# An antibody Fv on the helical surface of a YCII-related protein

The surface covered by this binder was a patch of helices and neighbouring loops on a YCII-related domain-containing protein from Pseudomonadota, with hydrophobic side chains lying among charged and polar ones. The binder was an antibody Fv, made of heavy and light variable domains. The structures, and every verdict on whether binding rose, fell or held, came from computation rather than measurement.

Target sequence: MFVVLLTYTKPMDAVEAVRGIHREFLDRLYQQDILLASGPQIPKTGGVLIARGGRSKDELMDILREDPFYIQDMATYNIIEFDPVKHHAAIKDLL

Starting design: VH: EVQLVQSGAEVKKPGESLKISCKGSGYTFTRYRIGWVRQMPGEGLEWLGIIDPEDSYAKYSPSFQGQVTISVDKSINTAYLHWSSLKASDTAMYFCARGGPFRGDKDGSELAFDPWGQGTLVTVSS VL: EIQMTQSPSTLSASVGDRVTITCRASQSIYSFLAWYQQKPGKAPKLLIYKASTLQSGVPSRFSASGSGTEFTLTISGLQPDDFATYYCQQNLLYPTAFGQGTKVEIK

The predicted pose of the binder on its target:
């Protein structure tokens, strides 16, 4: 599984201007069963993506390079891969 | 003094390999993307692809995927466009161009190109 | 993919004229549009980025506007140096795309 930490590198007005197209990109990743959850950090200094396993970290980063936030340098991306050795039974088939 | 200097004109035969170069100077090479643009004789501009010199990730236009390889040697601030087997239809002018800054707080668009290299004319004929 | 359509393809004008070139995107690109000038045998030159921002060193007779899907480049008081081909480019998404170009010719 992956945790992806986004940290904004532009002022919030620039980020907000392209948030719509970024959310459309994320919708496509949900449709492809790549993402499990996503949302803004609290406080709102960036975002968090939770992604399924089954791809390498490099393959996931290649997918994320298509994100409008990446293309326009709106955020930096930190991908953390982990082995979910403990997990809630409800998500066993989503790993 | 930001400059992109391309290798010289090439005259080749079909089936030959070719690697043309684009050397950047006057800026931090790894902080900017390098794009490649083709212009066939009398035609418009066509985006071939772009490379991030920091991690060597290249993105290609779907029309050119698998036809060329974009690479970089960041130790000498140089990007390359490479054909393993040239075709007559590869005859064109090829430009490299510097994209907007990467991982910075600049206002520019990430894909707006400034500056451009002078171009490399590639002629492929039997 | 985002398609870019320029109009007109060719424009005949005289020195001193005001000319306008239009670029249309197949979907909203917000303000992620650049304009380039190219003379025969030369590399393109960046004129405008972010739809309306003039690149350093570009004469003030060049201006641009637009957002979303419709964009214009205007040359107010055309000069001999301005007879060239002009391209728009969307730079929101990969693959980036150029318009087909507009050739500005002397009348």
């Amino acid at each position: 599984m992956f945790v992806v930490l986004l940290t904004y590198t532009k002022p919030m007005d620039a980020v907000e201007a392209v948030r719509g197209i970024h959310r459309e990109f994320l919708d496509r990743l949900y449709q492809q069963d790549i993402l499990l959850a996503s949302g803004p950090q609290i406080p709102k200094t960036g975002g968090v993506l939770i992604a399924r396993g089954g791809r390498s970290k490099d393959e996931l980063m290649d997918i994320l390079r298509e994100d409008p936030f990446y293309i326009q340098d709106m955020a930096t991306y930190n991908i953390i891969e982990f082995d979910p050795v403990k997990h809630h039974a409800a998500i066993k088939d989503l790993l | 003094e930001v400059q992109l200097v391309q290798s010289g004109a090439e005259v080749k035969k079909p089936g030959e390999s070719l690697k043309i170069s684009c050397k950047g100077s006057g800026y931090t090479f790894t902080r900017y993307r390098i794009g490649w643009v083709r212009q066939m004789p009398g035609e418009g501009l066509e985006w071939l692809g772009i490379i991030d010199p920091e991690d060597s990730y290249a993105k290609y236009s779907p029309s050119f995927q698998g036809q060329v390889t974009i690479s970089v040697d960041k130790s000498i601030n140089t990007a390359y466009l490479h054909w393993s087997s040239l075709k007559a239809s590869d005859t064109a002018m090829y430009f490299c161009a510097r994209g907007g800054p990467f991982r910075g707080d600049k206002d520019g668009s990430e894909l707006a190109f400034d500056p451009w290299g002078q171009g490399t004319l590639v002629t492929v004929s039997s | 993919e985002i398609q870019m359509t320029q109009s007109p393809s060719t424009l005949s004008a005289s020195v001193g004229d005001r000319v306008t070139i239009t670029c249309r995107a197949s979907q909203s690109i917000y303000s992620f549009l650049a304009w380039y000038q190219q003379k025969p045998g030369k590399a393109p030159k960046l004129l405008i980025y972010k739809a309306s921002t003039l690149q350093s060193g570009v004469p003030s007779r060049f201006s641009a506007s637009g957002s979303g899907t419709e964009f214009t480049l205007t040359i107010s008081g055309l000069q001999p140096d301005d007879f060239a081909t002009y391209y728009c480019q969307q730079n929101l998404l990969y693959p980036t795309a150029f318009g087909q170009g507009t050739k500005v010719e002397i009348k």

Residues are numbered sequentially along each chain, not by an antibody scheme. Each step added substitutions to the running best, initially the starting design.

## Contacts along the target helices

Step 1 was heavy Arg33Val/light Tyr30Met, which, judged against the running best, conferred greatly diminished predicted binding. Heavy Arg33 had hydrogen-bonded to the backbone of target Tyr70 and Ile71, while light Tyr30 had rested against target Ile21. Valine's side chain cannot donate hydrogen bonds, a plausible cost, but the variant could not be placed reliably, so its contacts were unknown.

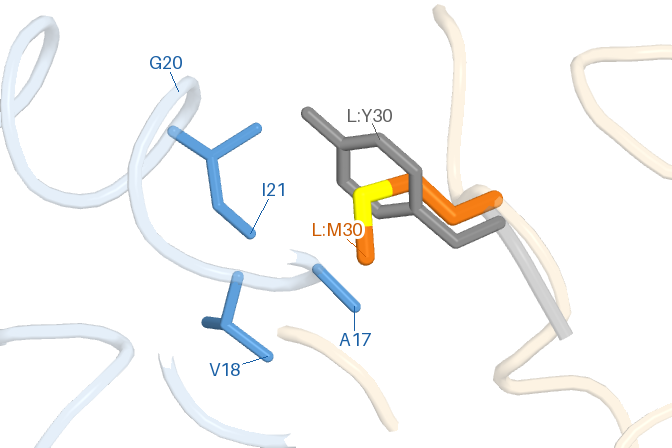
Light Tyr30Met beside target Ala17, Val18, Gly20 and Ile21, with the old side chain gray, the new one orange and target residues blue. Only one of the repeated predictions is pictured each time, with dashes for its possible hydrogen bonds; only those that persist from model to model count as bonds in the text.

In step 2, the heavy Asp55Asn/heavy Gly104Asp/light Leu93Asn variant lost badly to the running best on predicted affinity. Originally, heavy Asp55 formed a salt bridge with target Arg65, the heavy Gly104 backbone hydrogen-bonded to target Asp73, and light Leu93 touched target Pro68. No dependable pose emerged. Neutralizing the bridge, bringing two acids together or making a hydrophobic contact polar could each have hurt.

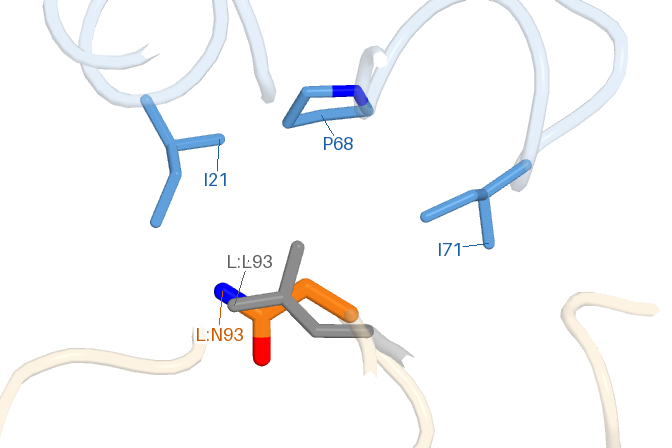
Light Leu93Asn with target Ile21, Pro68 and Ile71.

Step 3 brought heavy Lys59Leu/light Tyr30Ala: a far worse binder by prediction. Heavy Lys59 had lain against target Glu66 and formed a salt bridge with it. Leucine lacks that charge, and alanine lacks the ring that had met target Ile21. Either loss might have mattered, though the modelled complex was too uncertain to tell.

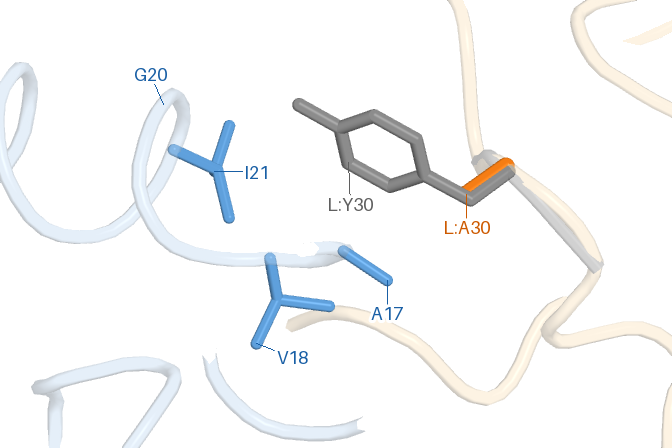
Light Tyr30Ala, laid onto the earlier design's pose, with target Ala17, Val18, Gly20 and Ile21.

## Around target Tyr70 to Asp73, and across to Arg65

After heavy Asp52Asn/heavy Gly104Thr/light Tyr94Ala in step 4, the binder was expected to bind more loosely. Heavy Asp52 had only grazed target Tyr70, whereas heavy Gly104 had bonded to target Asp73 and light Tyr94 had covered target Ile71. Alanine may have left that isoleucine exposed, but no trustworthy structure was available to check the idea.

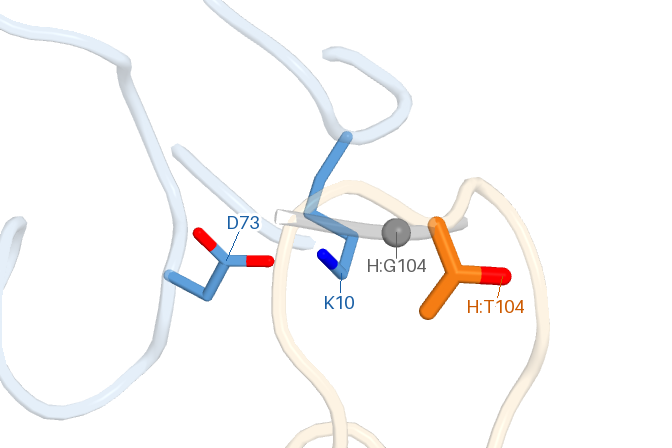
Heavy Gly104Thr with target Lys10 and Asp73.

In step 5, heavy Arg103Gly/heavy Glu110Gln did not appreciably alter computed binding and was not kept. Heavy Gly103 preserved the hydrogen bond to target Asp73, which ran through backbone and needed no arginine side chain. Heavy Gln110 still met target Gln72 and Asp73, added target Ile71, and removed a negative charge beside the aspartate.

Elsewhere, heavy Tyr57 gained a hydrogen bond to target Glu66 and light Leu93 reached target Ile21, while heavy Arg33 lost its bond to target Tyr70. The gains and losses may have cancelled.

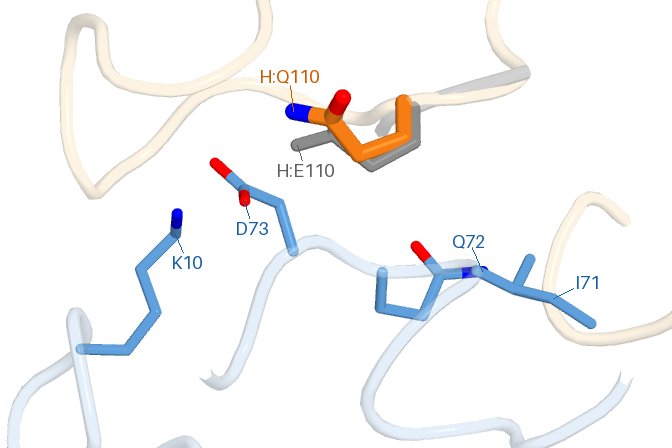
Heavy Glu110Gln with target Lys10, Ile71, Gln72 and Asp73.

Step 6, heavy Tyr57Arg/heavy Gly104Pro, conferred much weaker predicted binding than that of the running best. Heavy Tyr57 had lain across target Asp62 and Arg65, where an incoming arginine could be repelled by the target's own. Proline restricts the backbone and has no amide hydrogen, so it might have disturbed the bond to target Asp73. Without a credible pose, both remained conjectures.

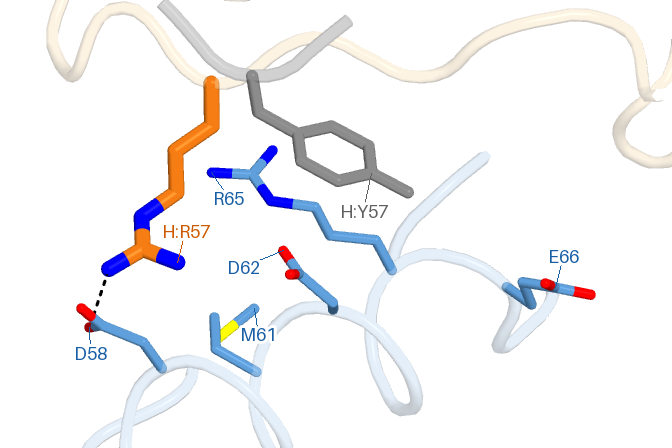
Heavy Tyr57Arg with target residues including Asp62, Arg65 and Glu66.

## The salt bridges and the surroundings of target Gln72

Against the running best, the heavy Asp55Met/light Phe32Ile variant of step 7 lost by a wide margin on modelled affinity. Methionine could not replace the charge that heavy Asp55 had offered target Arg65. Light Phe32 had fitted against target Val18 and Gln72, which the smaller, branched isoleucine might not span. The new contacts could not be established.

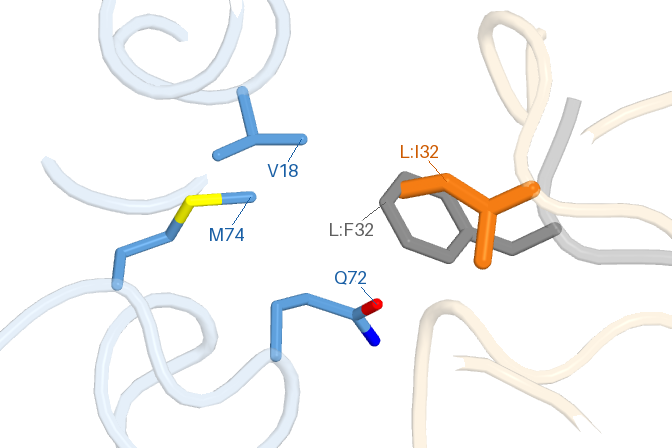
Light Phe32Ile with target Val18, Gln72 and Met74.

Step 8 tried heavy Lys59His/light Leu92Asn: a much poorer binder, as computed. Histidine is shorter than lysine and mostly neutral, so it probably could not sustain the salt bridge to target Glu66. Light Leu92 had bonded to target Gln72 through its backbone, which asparagine could do in principle, but the variant's placement was unresolved.

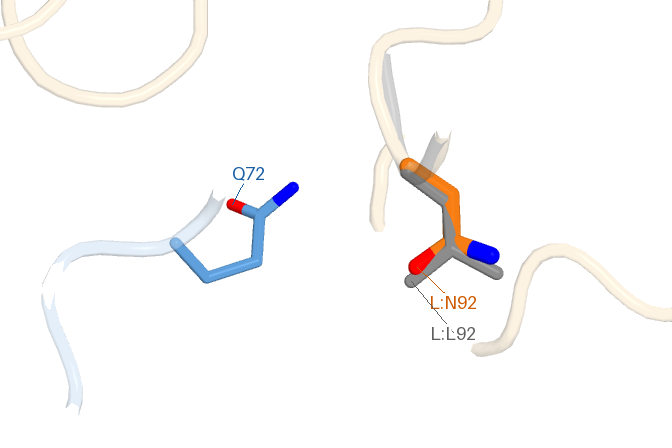
Light Leu92Asn, laid onto the earlier design's pose, with target Gln72.

After heavy Tyr57His/heavy Glu110Gly in step 9, the binder was predicted to bind about as before, and the starting design stayed the running best. Heavy His57 kept a ring against target Arg65 but no longer lay against target Asp62. Heavy Gly110 merely brushed target Gln72, and the heavy Arg103 backbone lost its bond to target Asp73. Relief from charge repulsion may have offset the thinner contact.

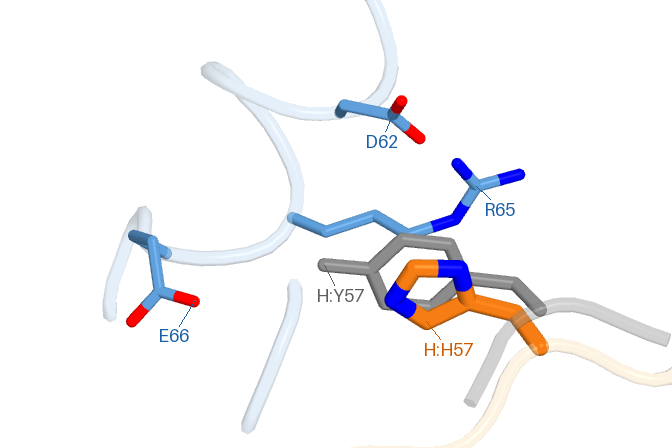
Heavy Tyr57His with target Asp62, Arg65 and Glu66.

## CDR-H3 and the target loops

In step 10, heavy Gly104His/heavy Glu110Pro boosted predicted binding, and the variant became the running best. Heavy His104 gave up the backbone bond to target Asp73 and only skimmed target Thr9, so glycine was not indispensable there. Heavy Pro110 sat against target Gln72 without the unfavorable charge, and light Leu93 picked up target Ile21.

Removing that charge had brought no net gain in steps 5 and 9. Proline may additionally have stiffened the loop in a useful shape, although its contribution could not be separated from the histidine's.

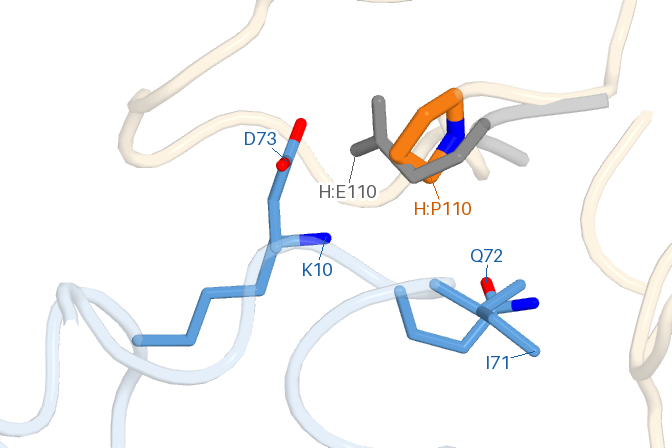
Heavy Glu110Pro with target Lys10, Ile71, Gln72 and Asp73.

Judged against this running best, heavy Lys106Ser/light Thr96Val in step 11 conferred improved computed binding and was carried forward. Heavy residue 106 made only glancing contact with target Lys10 before and after, and light residue 96 had no persistent target contact in either form. The backbone bond from heavy position 104 to target Asp73 returned. Less repulsion between lysines or better loop support was possible, but the substituted residues' contacts did not explain the gain.

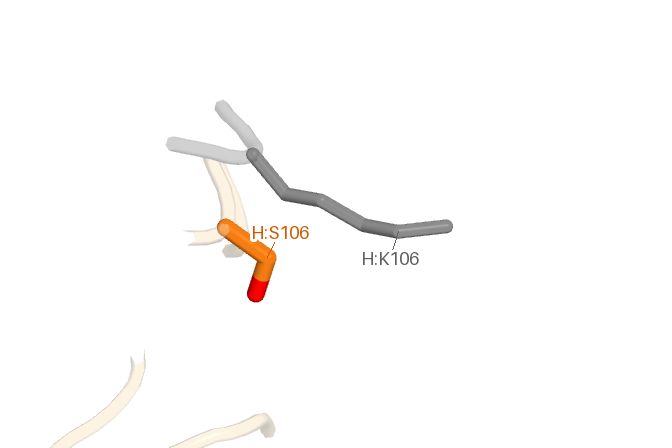
Heavy Lys106Ser, with no target residue near enough to be drawn.

## CDR-L3 and the heavy loops over target Arg65 to Asp73

In step 12, the heavy Asp55Arg/light Tyr94Leu variant fell far behind the running best on predicted affinity. Heavy Arg55 lost the salt bridge to target Arg65 and scarcely reached target Tyr70. Nearby, heavy Tyr57 lost its contact with target Asp62 and a hydrogen bond it had by then formed to target Glu66, and heavy Lys59 no longer lay against that glutamate. Light Leu94 still covered target Ile71, making the charge reversal the likelier, though unproven, cause.

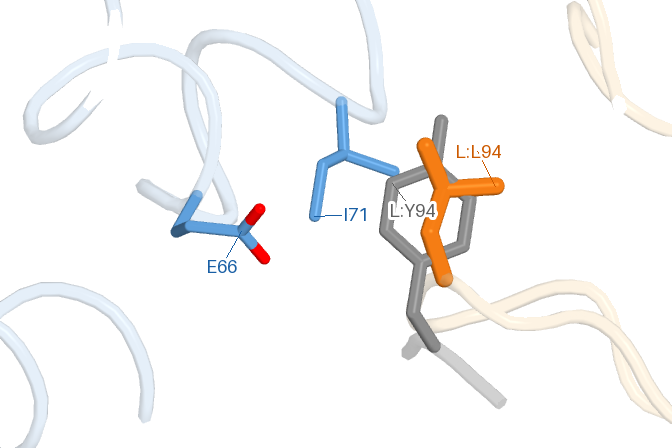
Light Tyr94Leu with target Glu66 and Ile71.

Step 13 was heavy Tyr57Phe/light Tyr94Asn: a worse binder in the model. Heavy Phe57 stayed against target Asp62 and Arg65 but, lacking the hydroxyl, lost the bond to target Glu66. Light Asn94 made only marginal contact with target Glu66 and Ile71. CDR-H3 also loosened, as heavy Phe102 and Arg103 lost interactions with target Tyr70 and heavy His104 lost its bond to target Asp73. Either substitution could have contributed.

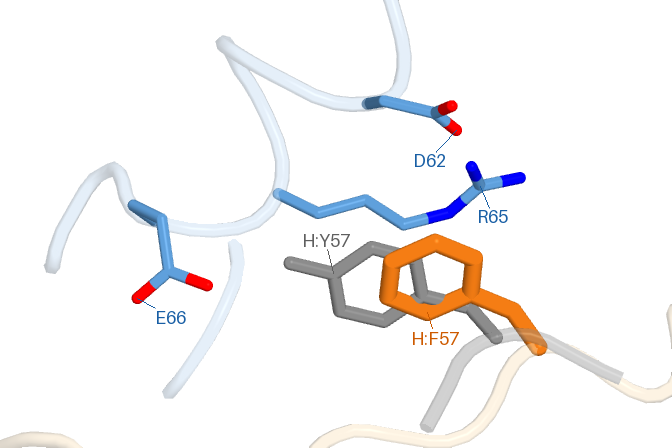
Heavy Tyr57Phe with target Asp62, Arg65 and Glu66.

After heavy Ala58Thr/heavy Asp105Ser/light Leu93Ile in step 14, the binder was expected to bind more tightly, and all three were kept. Heavy Thr58, like the alanine, had no lasting target contact. Heavy Ser105 came just within reach of target Lys10 and Asp73, perhaps more easily without a negative charge. Light Ile93 retained target Pro68 but released target Ile21, which gained contact with light Leu92 and a hydrogen bond to its backbone from light Tyr30. The light chain may have seated better, though no single substitution could be credited.

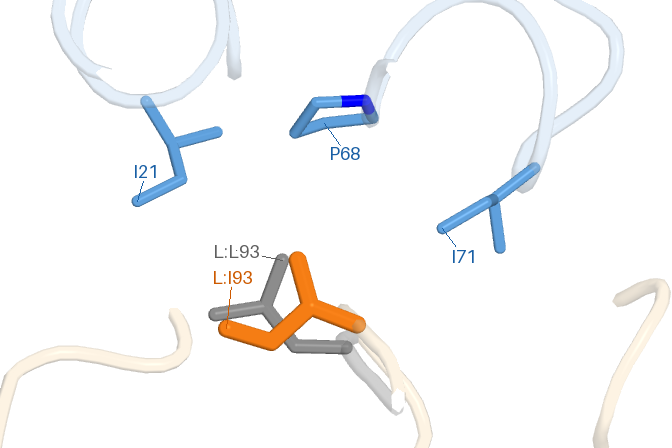
Light Leu93Ile with target Ile21, Pro68 and Ile71.

In step 15, heavy Phe102Pro/heavy Ala112Ser reduced predicted binding. Heavy Phe102 had spanned target Tyr70 and Asp73, whereas proline met only the aspartate, and heavy Arg103 lost its hydrogen bonds to both. Heavy residue 112 made no stable target contact either way. A new salt bridge from heavy Arg33 to target Asp73, and contact between light Ile93 and target Ile71, apparently did not compensate.

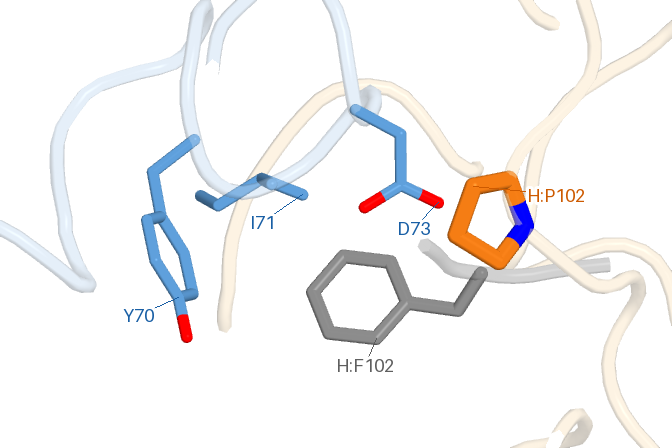
Heavy Phe102Pro with target Tyr70, Ile71 and Asp73.

## The whole interface

The best design overall came from step 14. It carried heavy Ala58Thr/Gly104His/Asp105Ser/Lys106Ser/Glu110Pro and light Leu93Ile/Thr96Val, had a confidently modelled interface, and was predicted to bind far better than the start.

Final design: VH: EVQLVQSGAEVKKPGESLKISCKGSGYTFTRYRIGWVRQMPGEGLEWLGIIDPEDSYTKYSPSFQGQVTISVDKSINTAYLHWSSLKASDTAMYFCARGGPFRHSSDGSPLAFDPWGQGTLVTVSS VL: EIQMTQSPSTLSASVGDRVTITCRASQSIYSFLAWYQQKPGKAPKLLIYKASTLQSGVPSRFSASGSGTEFTLTISGLQPDDFATYYCQQNLIYPVAFGQGTKVEIK

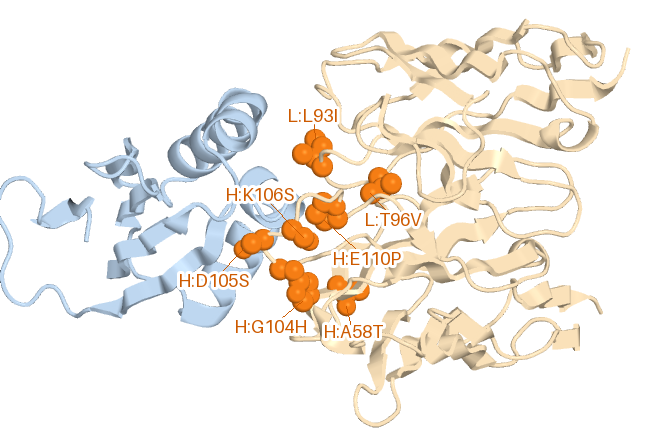
The final complex, with the target pale blue, the binder pale orange and side chains that differ from the start as orange spheres.

The predictions favored complementary charges, with an acid at heavy 55 facing target Arg65 and lysine at heavy 59 facing target Glu66. They favored rings at heavy 57 against target Arg65, heavy 102 against target Tyr70, and light 30 and 32 over target Val18, Ile21 and Gln72. Light Tyr94 and heavy Leu111 supplied bulk around target Ile71, and light Ile93 gave target Pro68 a hydrophobic partner. Hydrogen bonds joined heavy Arg33 to the target Ile71 backbone, heavy Arg103 to target Tyr70 and Asp73, and the light 91 and 92 backbones to target Gln72.

Because substitutions always came in groups, these preferences remained inferences. The favored designs had uncharged residues at heavy 105, 106 and 110, on the part of CDR-H3 near the target loops. They avoided neutralizing or reversing the salt-bridging residues, removing heavy Arg33, and stripping the aromatic rings that lay on the helices.